# Nanobody mutations at the interface with a phage coil containing protein

The target was a coil containing protein from unclassified Caudoviricetes, possibly a single domain of it.

Target sequence: MSTNYVLLDNAKGSVECLEHSNKFDLELGVGSVEPHYLSLDNLTLEELKEINQQLTNLISYFDPDYRECKVD

Starting nanobody, numbered sequentially like the target: QVQLQESGGGLEQAGDSLRLSCAASGLTSSTYAMGWFRQAPGKEREFVAYILSGSGRTYYTNSVKGRFTISRDNAKNTVYLQMNSLKPEDTAVYYCARNDNGLPTNDPEFYDYWGQGTQVTVSS

This is the structural model for those sequences.
Amino acid sequence: MSTNYVLLDNAKGSVECLEHSNKFDLELGVGSVEPHYLSLDNLTLEELKEINQQLTNLISYFDPDYRECKVD
Amino acid sequence: QVQLQESGGGLEQAGDSLRLSCAASGLTSSTYAMGWFRQAPGKEREFVAYILSGSGRTYYTNSVKGRFTISRDNAKNTVYLQMNSLKPEDTAVYYCARNDNGLPTNDPEFYDYWGQGTQVTVSS
């Protein structure tokens, strides 16, 4: 069975990560009335880290003061 | 203090339908999901379905997929579970729950508020 982690949930849609046996399905939901779902299945933790690194790079490019919320 | 109240439980025959309601007060921007769980005698509470507050995304445990539908009416602050094609193994106390924490969304340990439960009994 999967353990479901919600990464984004708003009027635009949802992004969820479904963990099963140390693999991860990244699932996007679009539309609220008759939603459409697409899934990138069986990602490894390293692939999740790669996505995270690129998102961090992207955000930092557009927001020079961006840092992950860390305690200083 | 009474934030979730389930109703609609009862005795049904296999193949029948039943709709549960959960009147929820104080759904806030911090409310992440509403869920239904159930507990059969002698078993641990198990996940049935959730609906996300933002997108309306729904998710179901495999044994109820295609038979049960979770929905909500934001104007009434009410969440529903439409249960079709009932089976004797659906017999349980059904609980409505509210998750303000987000992760994991199908894990009862992460639900902060619970209703008192409504009994559903399905005879063969």

Nothing here was measured: every structure and every effect on binding is a prediction.

## CDR1 and CDR2 near target V6 and D9

In trial 1, the Y32I/L52I variant showed essentially unchanged predicted binding, so the starting design stayed the running best. In the binder's CDR1, Y32 had rested against target V6 and hydrogen-bonded to its backbone, whereas I32 made no lasting contact. In CDR2, I52 covered target V6 and D9 as leucine had. The pose shifted, and the binder lost hydrogen bonds to target E16 and D9 while gaining contacts at V6 and D9, which may have evened things out.

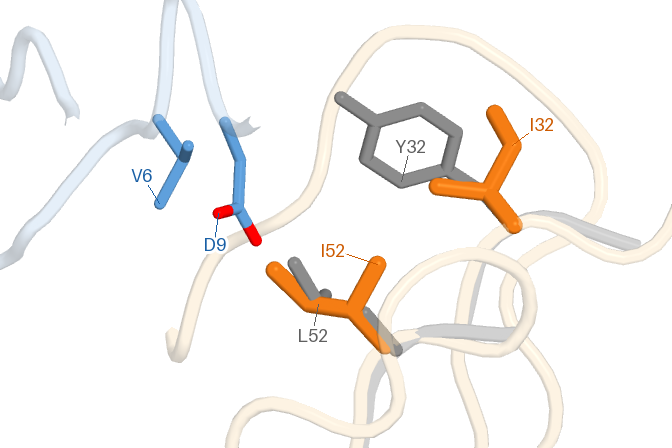
Y32I/L52I near target V6 and D9, with the old binder laid onto the new pose, old side chains in gray, new ones in orange and target residues in blue. Here and below, any dashes link polar atoms that lie close in one sampled model; the text counts only contacts that most of the models share.

In trial 2, S55G probably left the binder binding less tightly, and it was dropped. Binder S55 had hydrogen-bonded to target D9 through both backbone and side chain, and lay against G13. The variant could not be placed reliably. Glycine lacks the hydroxyl and adds flexibility, either of which could have unsettled this part of CDR2.

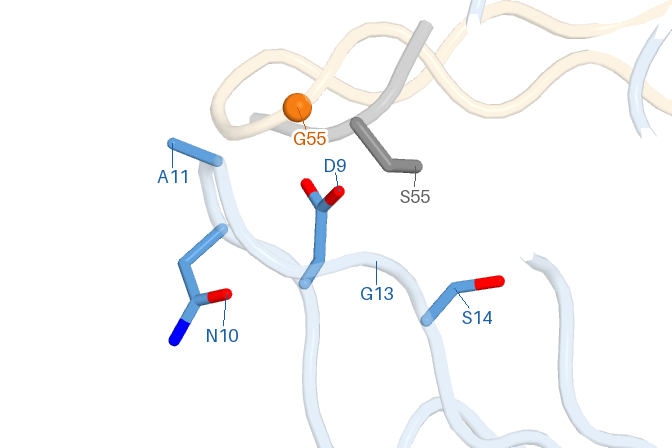
S55G with target D9, N10, A11, G13 and S14.

In trial 3, predicted affinity following G54D/R57F turned out lower, and neither mutation was kept. The backbone of binder G54 had bonded to target D9, while R57 formed salt bridges with target E16 and E27 and leaned on Y37. No dependable pose emerged. Adding an acid near D9 while removing a positive charge plausibly suited this acidic surface poorly.

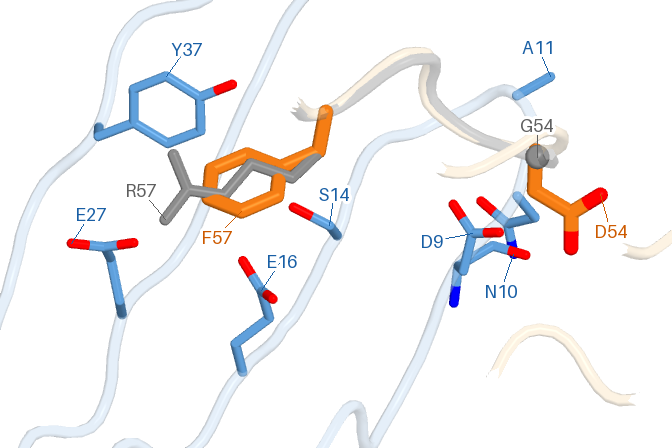
G54D/R57F laid onto the earlier pose, near target D9, E16, E27 and Y37.

## CDR3 along the target strand, and the CDR2 turn

In trial 4, once G102Y/L103H was made, the binder was expected to grip the target more tightly, and this became the running best. In CDR3, G102 had made no stable contact, but Y102 lay over target V6 and D9 and hydrogen-bonded to D9. Binder H103 kept leucine's contact with target Y5 but not with V6. Nearby, binder T105 gained a hydrogen bond to the target N4 backbone, and P104 lost contact with target Y5. The added aromatic surface may have helped, though the credit belonged to the pair.

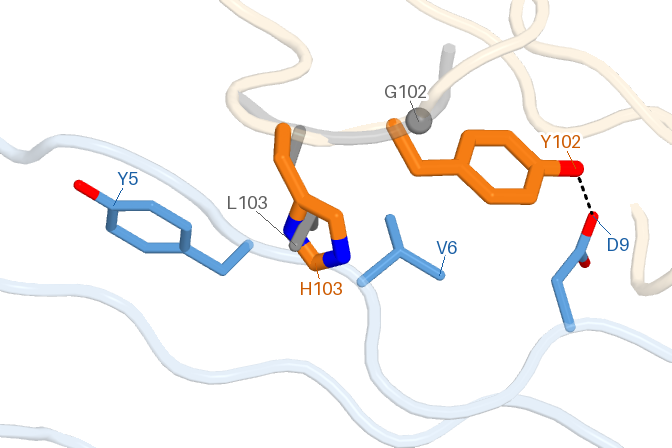
G102Y/L103H beside target Y5, V6 and D9.

In trial 5, the G54H/R57T variant showed reduced predicted binding and was set aside. Its placement on the target was uncertain. Threonine could not reproduce binder R57's salt bridges to target E16 and E27, and histidine may have crowded the turn where G54 had bonded to target D9.

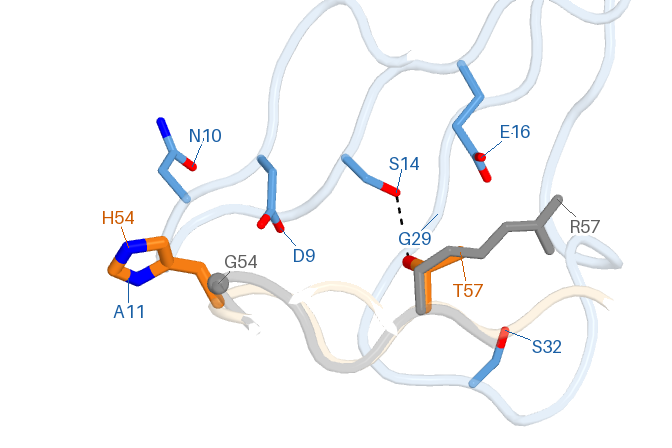
G54H/R57T near target D9, N10, S14 and E16.

In trial 6, S55G, now on the new running best, probably loosened binding again and was not kept. This time the pose could be read. Binder G55 retained the backbone hydrogen bond to target D9 but lost the side-chain bond and the contact with G13. Binder P104 returned to target Y5, apparently without compensating. This suggested that the serine side chain itself mattered.

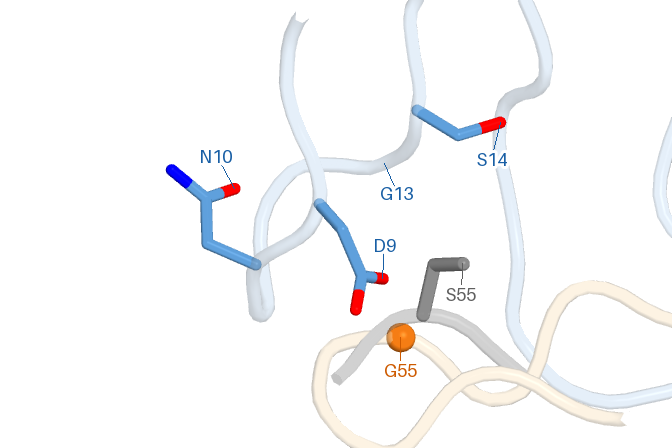
S55G with target D9, N10, G13 and S14.

In trial 7, predicted affinity following S53D/S55Y came out much lower, leaving the running best in place. Binder S53 had only grazed target D9, while S55 was hydrogen-bonded to it. The variant had no trustworthy pose. Likely explanations were repulsion between the new aspartate and D9, or a tyrosine too large for the space by target G13.

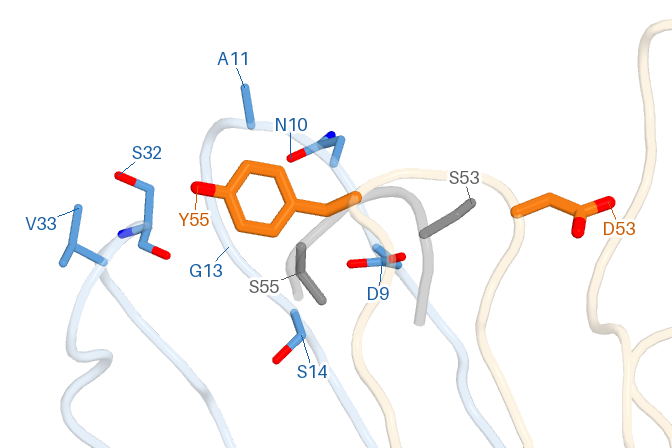
S53D/S55Y near target D9, N10, G13 and S14.

## The patch around target Y37, and the strand at Y5

In trial 8, once R57M/H103W was made, the binder was predicted to hold on more tightly, and both mutations were carried forward. Binder M57 gave up arginine's salt bridges and settled against target S14, G29, V30, G31, P35 and Y37, a largely nonpolar patch suited to a flexible, greasy side chain. Binder W103 kept the contact with target Y5, reached L7 and hydrogen-bonded to the V6 backbone. Binder Y50 also closed against target E16, and the T58 backbone bonded to target Y37.

Either mutation could have driven the gain. Still, the salt bridges were evidently dispensable here, so the failures in trials 3 and 5 may have reflected position 54 or the poorer fit of phenylalanine and threonine at 57.

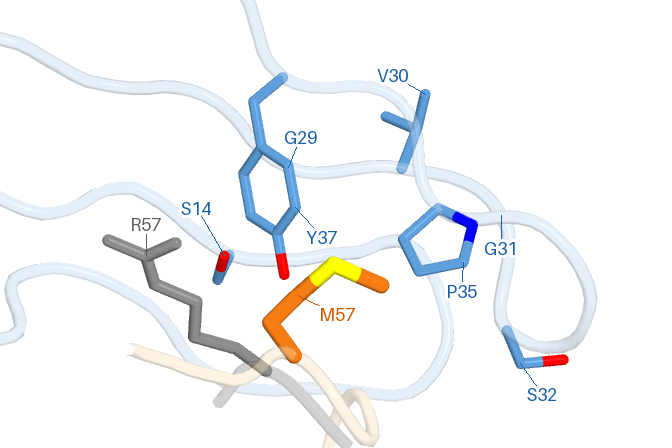
R57M among target S14, G29, V30, G31, P35 and Y37.

## Binder positions facing target N4, V6, D9 and E16

In trial 9, the L52Y/G54H variant showed sharply reduced predicted binding and was discarded. Binder L52 had fitted against target V6 and D9, with the G54 backbone bonded to D9. No convincing pose was found. Both replacements added rings where there may have been little room.

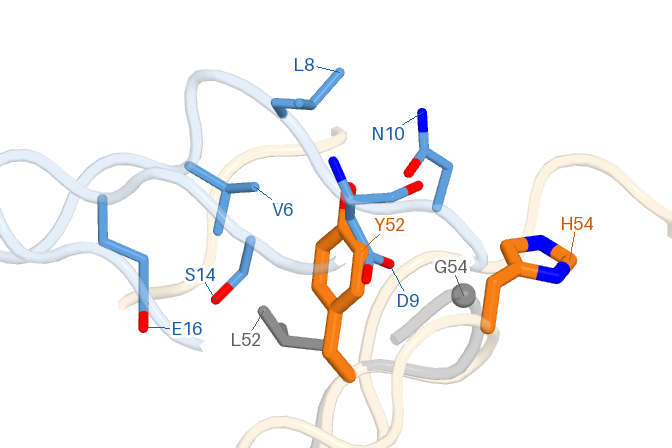
L52Y/G54H laid onto the earlier pose, near target V6, D9, S14 and E16.

In trial 10, Y50R/S55N probably left the binder binding far less tightly, and it was dropped. Binder Y50 had both lain against and hydrogen-bonded to target N4 and E16, while S55 bonded to D9 and touched G13 and S14. The variant's position was unresolved. Both new residues can hydrogen-bond, so the trouble may have been their shape and reach.

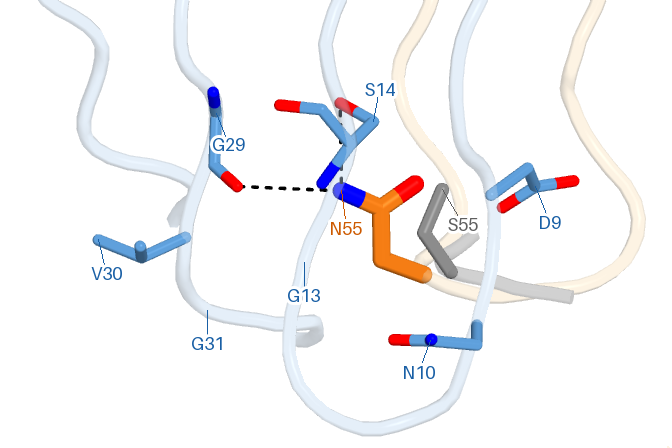
S55N near target D9, N10, G13 and S14.

In trial 11, predicted affinity following L52F/Y102R fell steeply, and the running best stood. Binder L52 and Y102 had both covered target V6 and D9, with Y102 also bonding to D9 and to the V6 backbone. Arginine might seem a natural partner for D9, but no reliable complex was modelled. A ring at 52 may again have been too bulky, though the arginine could equally have been responsible.

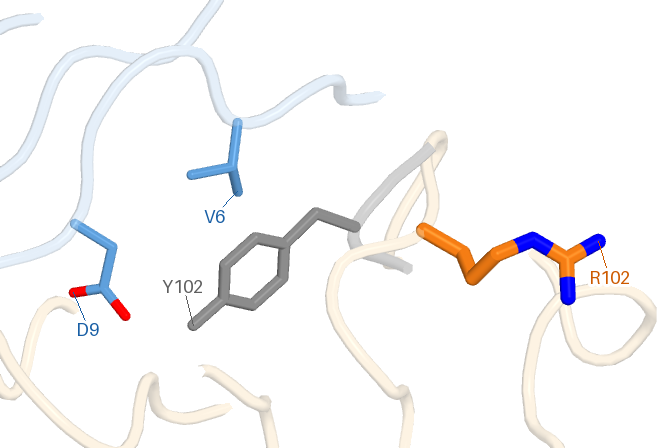
Y102R laid onto the earlier pose, beside target V6 and D9.

In trial 12, once Y50F was made, the binder was expected to grip far more loosely, so tyrosine stayed. The variant could not be placed with confidence. Phenylalanine keeps the ring and lacks only the hydroxyl, which pointed to binder Y50's hydrogen bonds with target N4 and E16 as central to the interface.

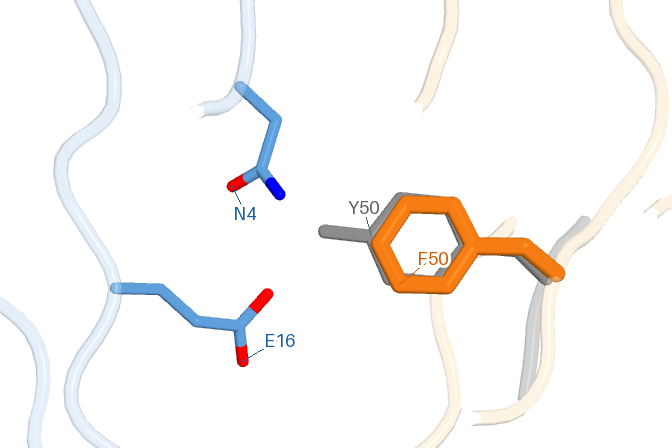
Y50F beside target N4 and E16.

In trial 13, the T105V variant showed improved predicted binding and became the running best. Binder V105 preserved threonine's backbone pairing with target N4 and its contact with V6, and now nestled against N4 as well. Valine has nearly the same shape, with a methyl replacing the hydroxyl, so the site seemed to prefer a nonpolar group.

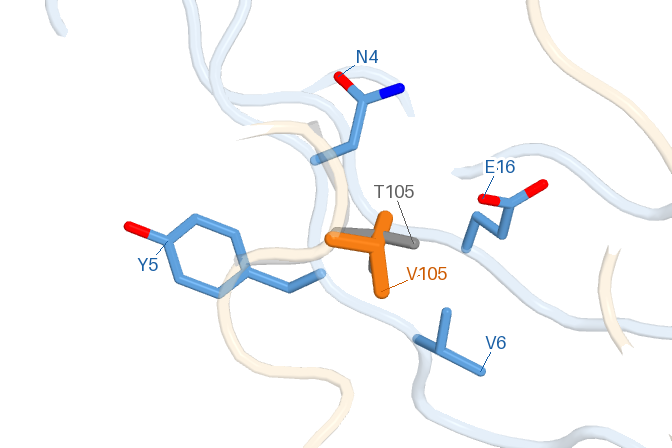
T105V with target N4, Y5, V6 and E16.

In trial 14, S53I probably left binding just as tight, and serine was retained. Both side chains at this binder position only brushed target D9, so the extra hydrophobic bulk apparently found nothing to bury itself against.

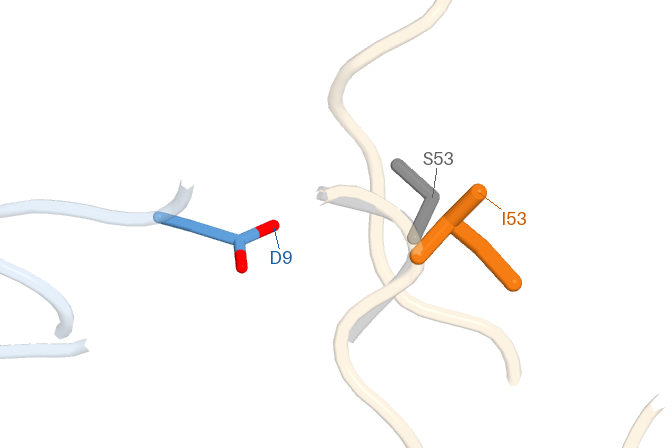
S53I beside target D9.

In trial 15, predicted affinity following Y50Q turned out far lower, and it was not adopted. No credible pose showed whether glutamine could take over binder Y50's bonds to target N4 and E16. Together with Y50F, this suggested that the position needed both the hydroxyl and the rigid ring that presents it.

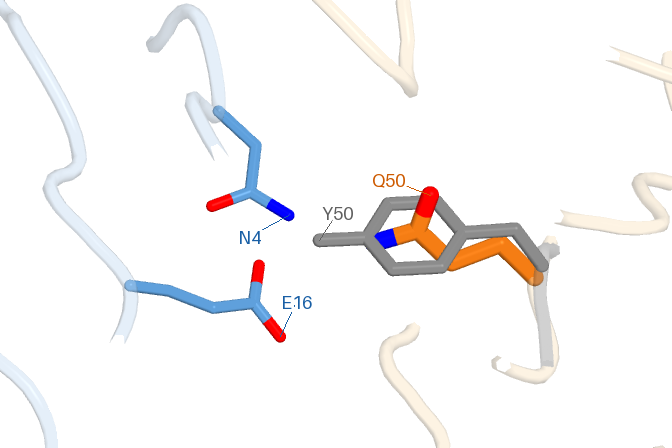
Y50Q beside target N4 and E16.

In trial 16, once L52D was made, the modelled grip was much looser, and leucine stayed. The variant lacked a well-defined pose. Aspartate would have removed binder L52's nonpolar cover from target V6 and put a negative charge next to D9, both plausibly costly.

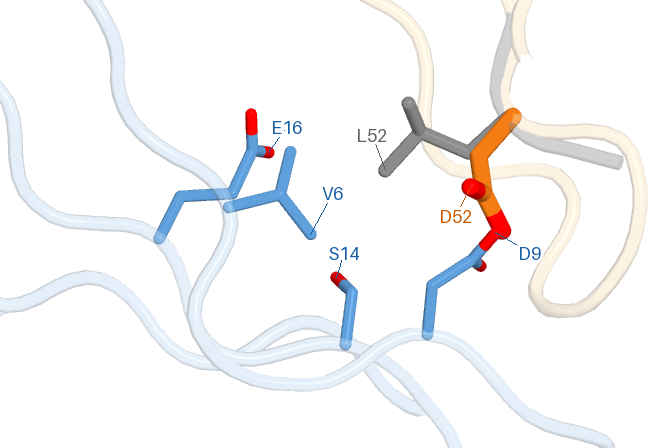
L52D laid onto the earlier pose, near target V6, D9, S14 and E16.

## CDR3 against target T3 to D9

In trial 17, the V105S variant showed reduced predicted binding and was dropped. Binder S105 kept the backbone pairing with target N4 and added a hydrogen bond to that backbone, but lost valine's close fit against N4 and V6. As in trial 13, nonpolar contact appeared to be worth more here than a hydroxyl.

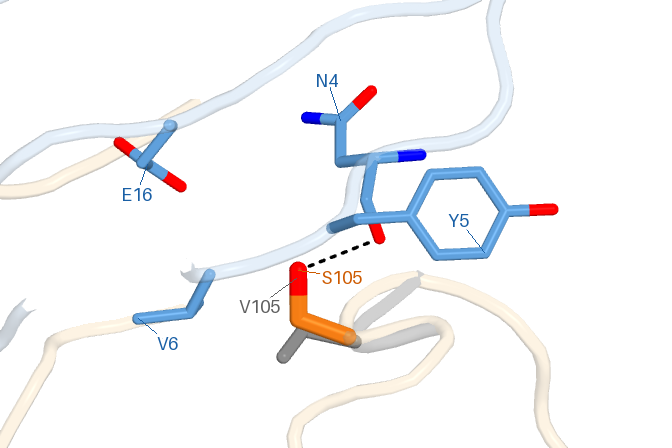
V105S with target N4, Y5, V6 and E16.

In trial 18, Y102G probably left binding about as tight, and the running best kept its tyrosine. Binder G102 lost all of tyrosine's steady contacts with target V6 and D9, and V105 came away from target N4. Binder W103 moved against V6, perhaps compensating. However well connected Y102 looked, it was not essential in this background.

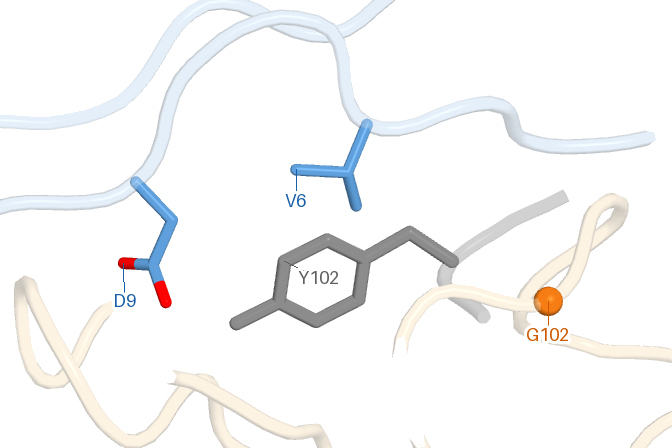
Y102G beside target V6 and D9.

In trial 19, predicted affinity following P104R turned out higher, and the mutation was kept. Binder R104 lay against target T3 and Y5 as proline had, and added a backbone-to-backbone hydrogen bond with N4. Proline has no backbone NH to donate, so the gain may have come from better strand pairing rather than charge, as no salt bridge appeared. The binder's S53 backbone also bonded to target D9, while W103 lost its links to target V6 and L7, and V105 no longer pressed against N4.

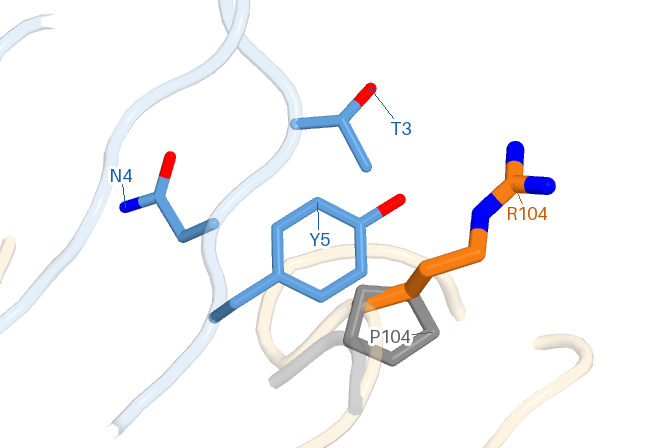
P104R alongside target T3, N4 and Y5.

## The overall interface

The best design came from trial 19 and carried R57M/G102Y/L103W/P104R/T105V. It was predicted to bind far better than the starting nanobody, with a confidently modelled interface.

Its sequence: QVQLQESGGGLEQAGDSLRLSCAASGLTSSTYAMGWFRQAPGKEREFVAYILSGSGMTYYTNSVKGRFTISRDNAKNTVYLQMNSLKPEDTAVYYCARNDNYWRVNDPEFYDYWGQGTQVTVSS

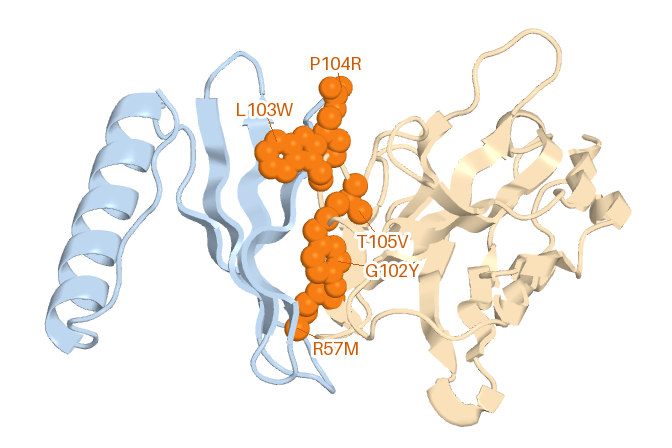
The whole final complex, with the target in pale blue, the binder in pale orange and side chains that differ from the start as orange spheres.

In CDR2, the predictions favored tyrosine at binder position 50 to bridge target N4 and E16, a medium aliphatic residue at 52 over V6, and serine at 55 to bond to D9. Glycine at 54 looked safest, though it was only replaced in paired mutations. Methionine at 57 suited the patch around target V30, P35 and Y37, but arrived together with W103. Binder Y59 and N106 held target S2 and N4 and were never varied.

In CDR3, the predictions favored backbone pairing with the target strand, with tryptophan at 103 against Y5, arginine over proline at 104, and nonpolar valine at 105. Positions 53 and 102 each tolerated a very different residue. They argued against replacing Y50, removing the hydroxyl at 55, putting small polar residues at 105 or placing acids near target D9, and, less certainly, against bulky rings at 52, 54 and 55.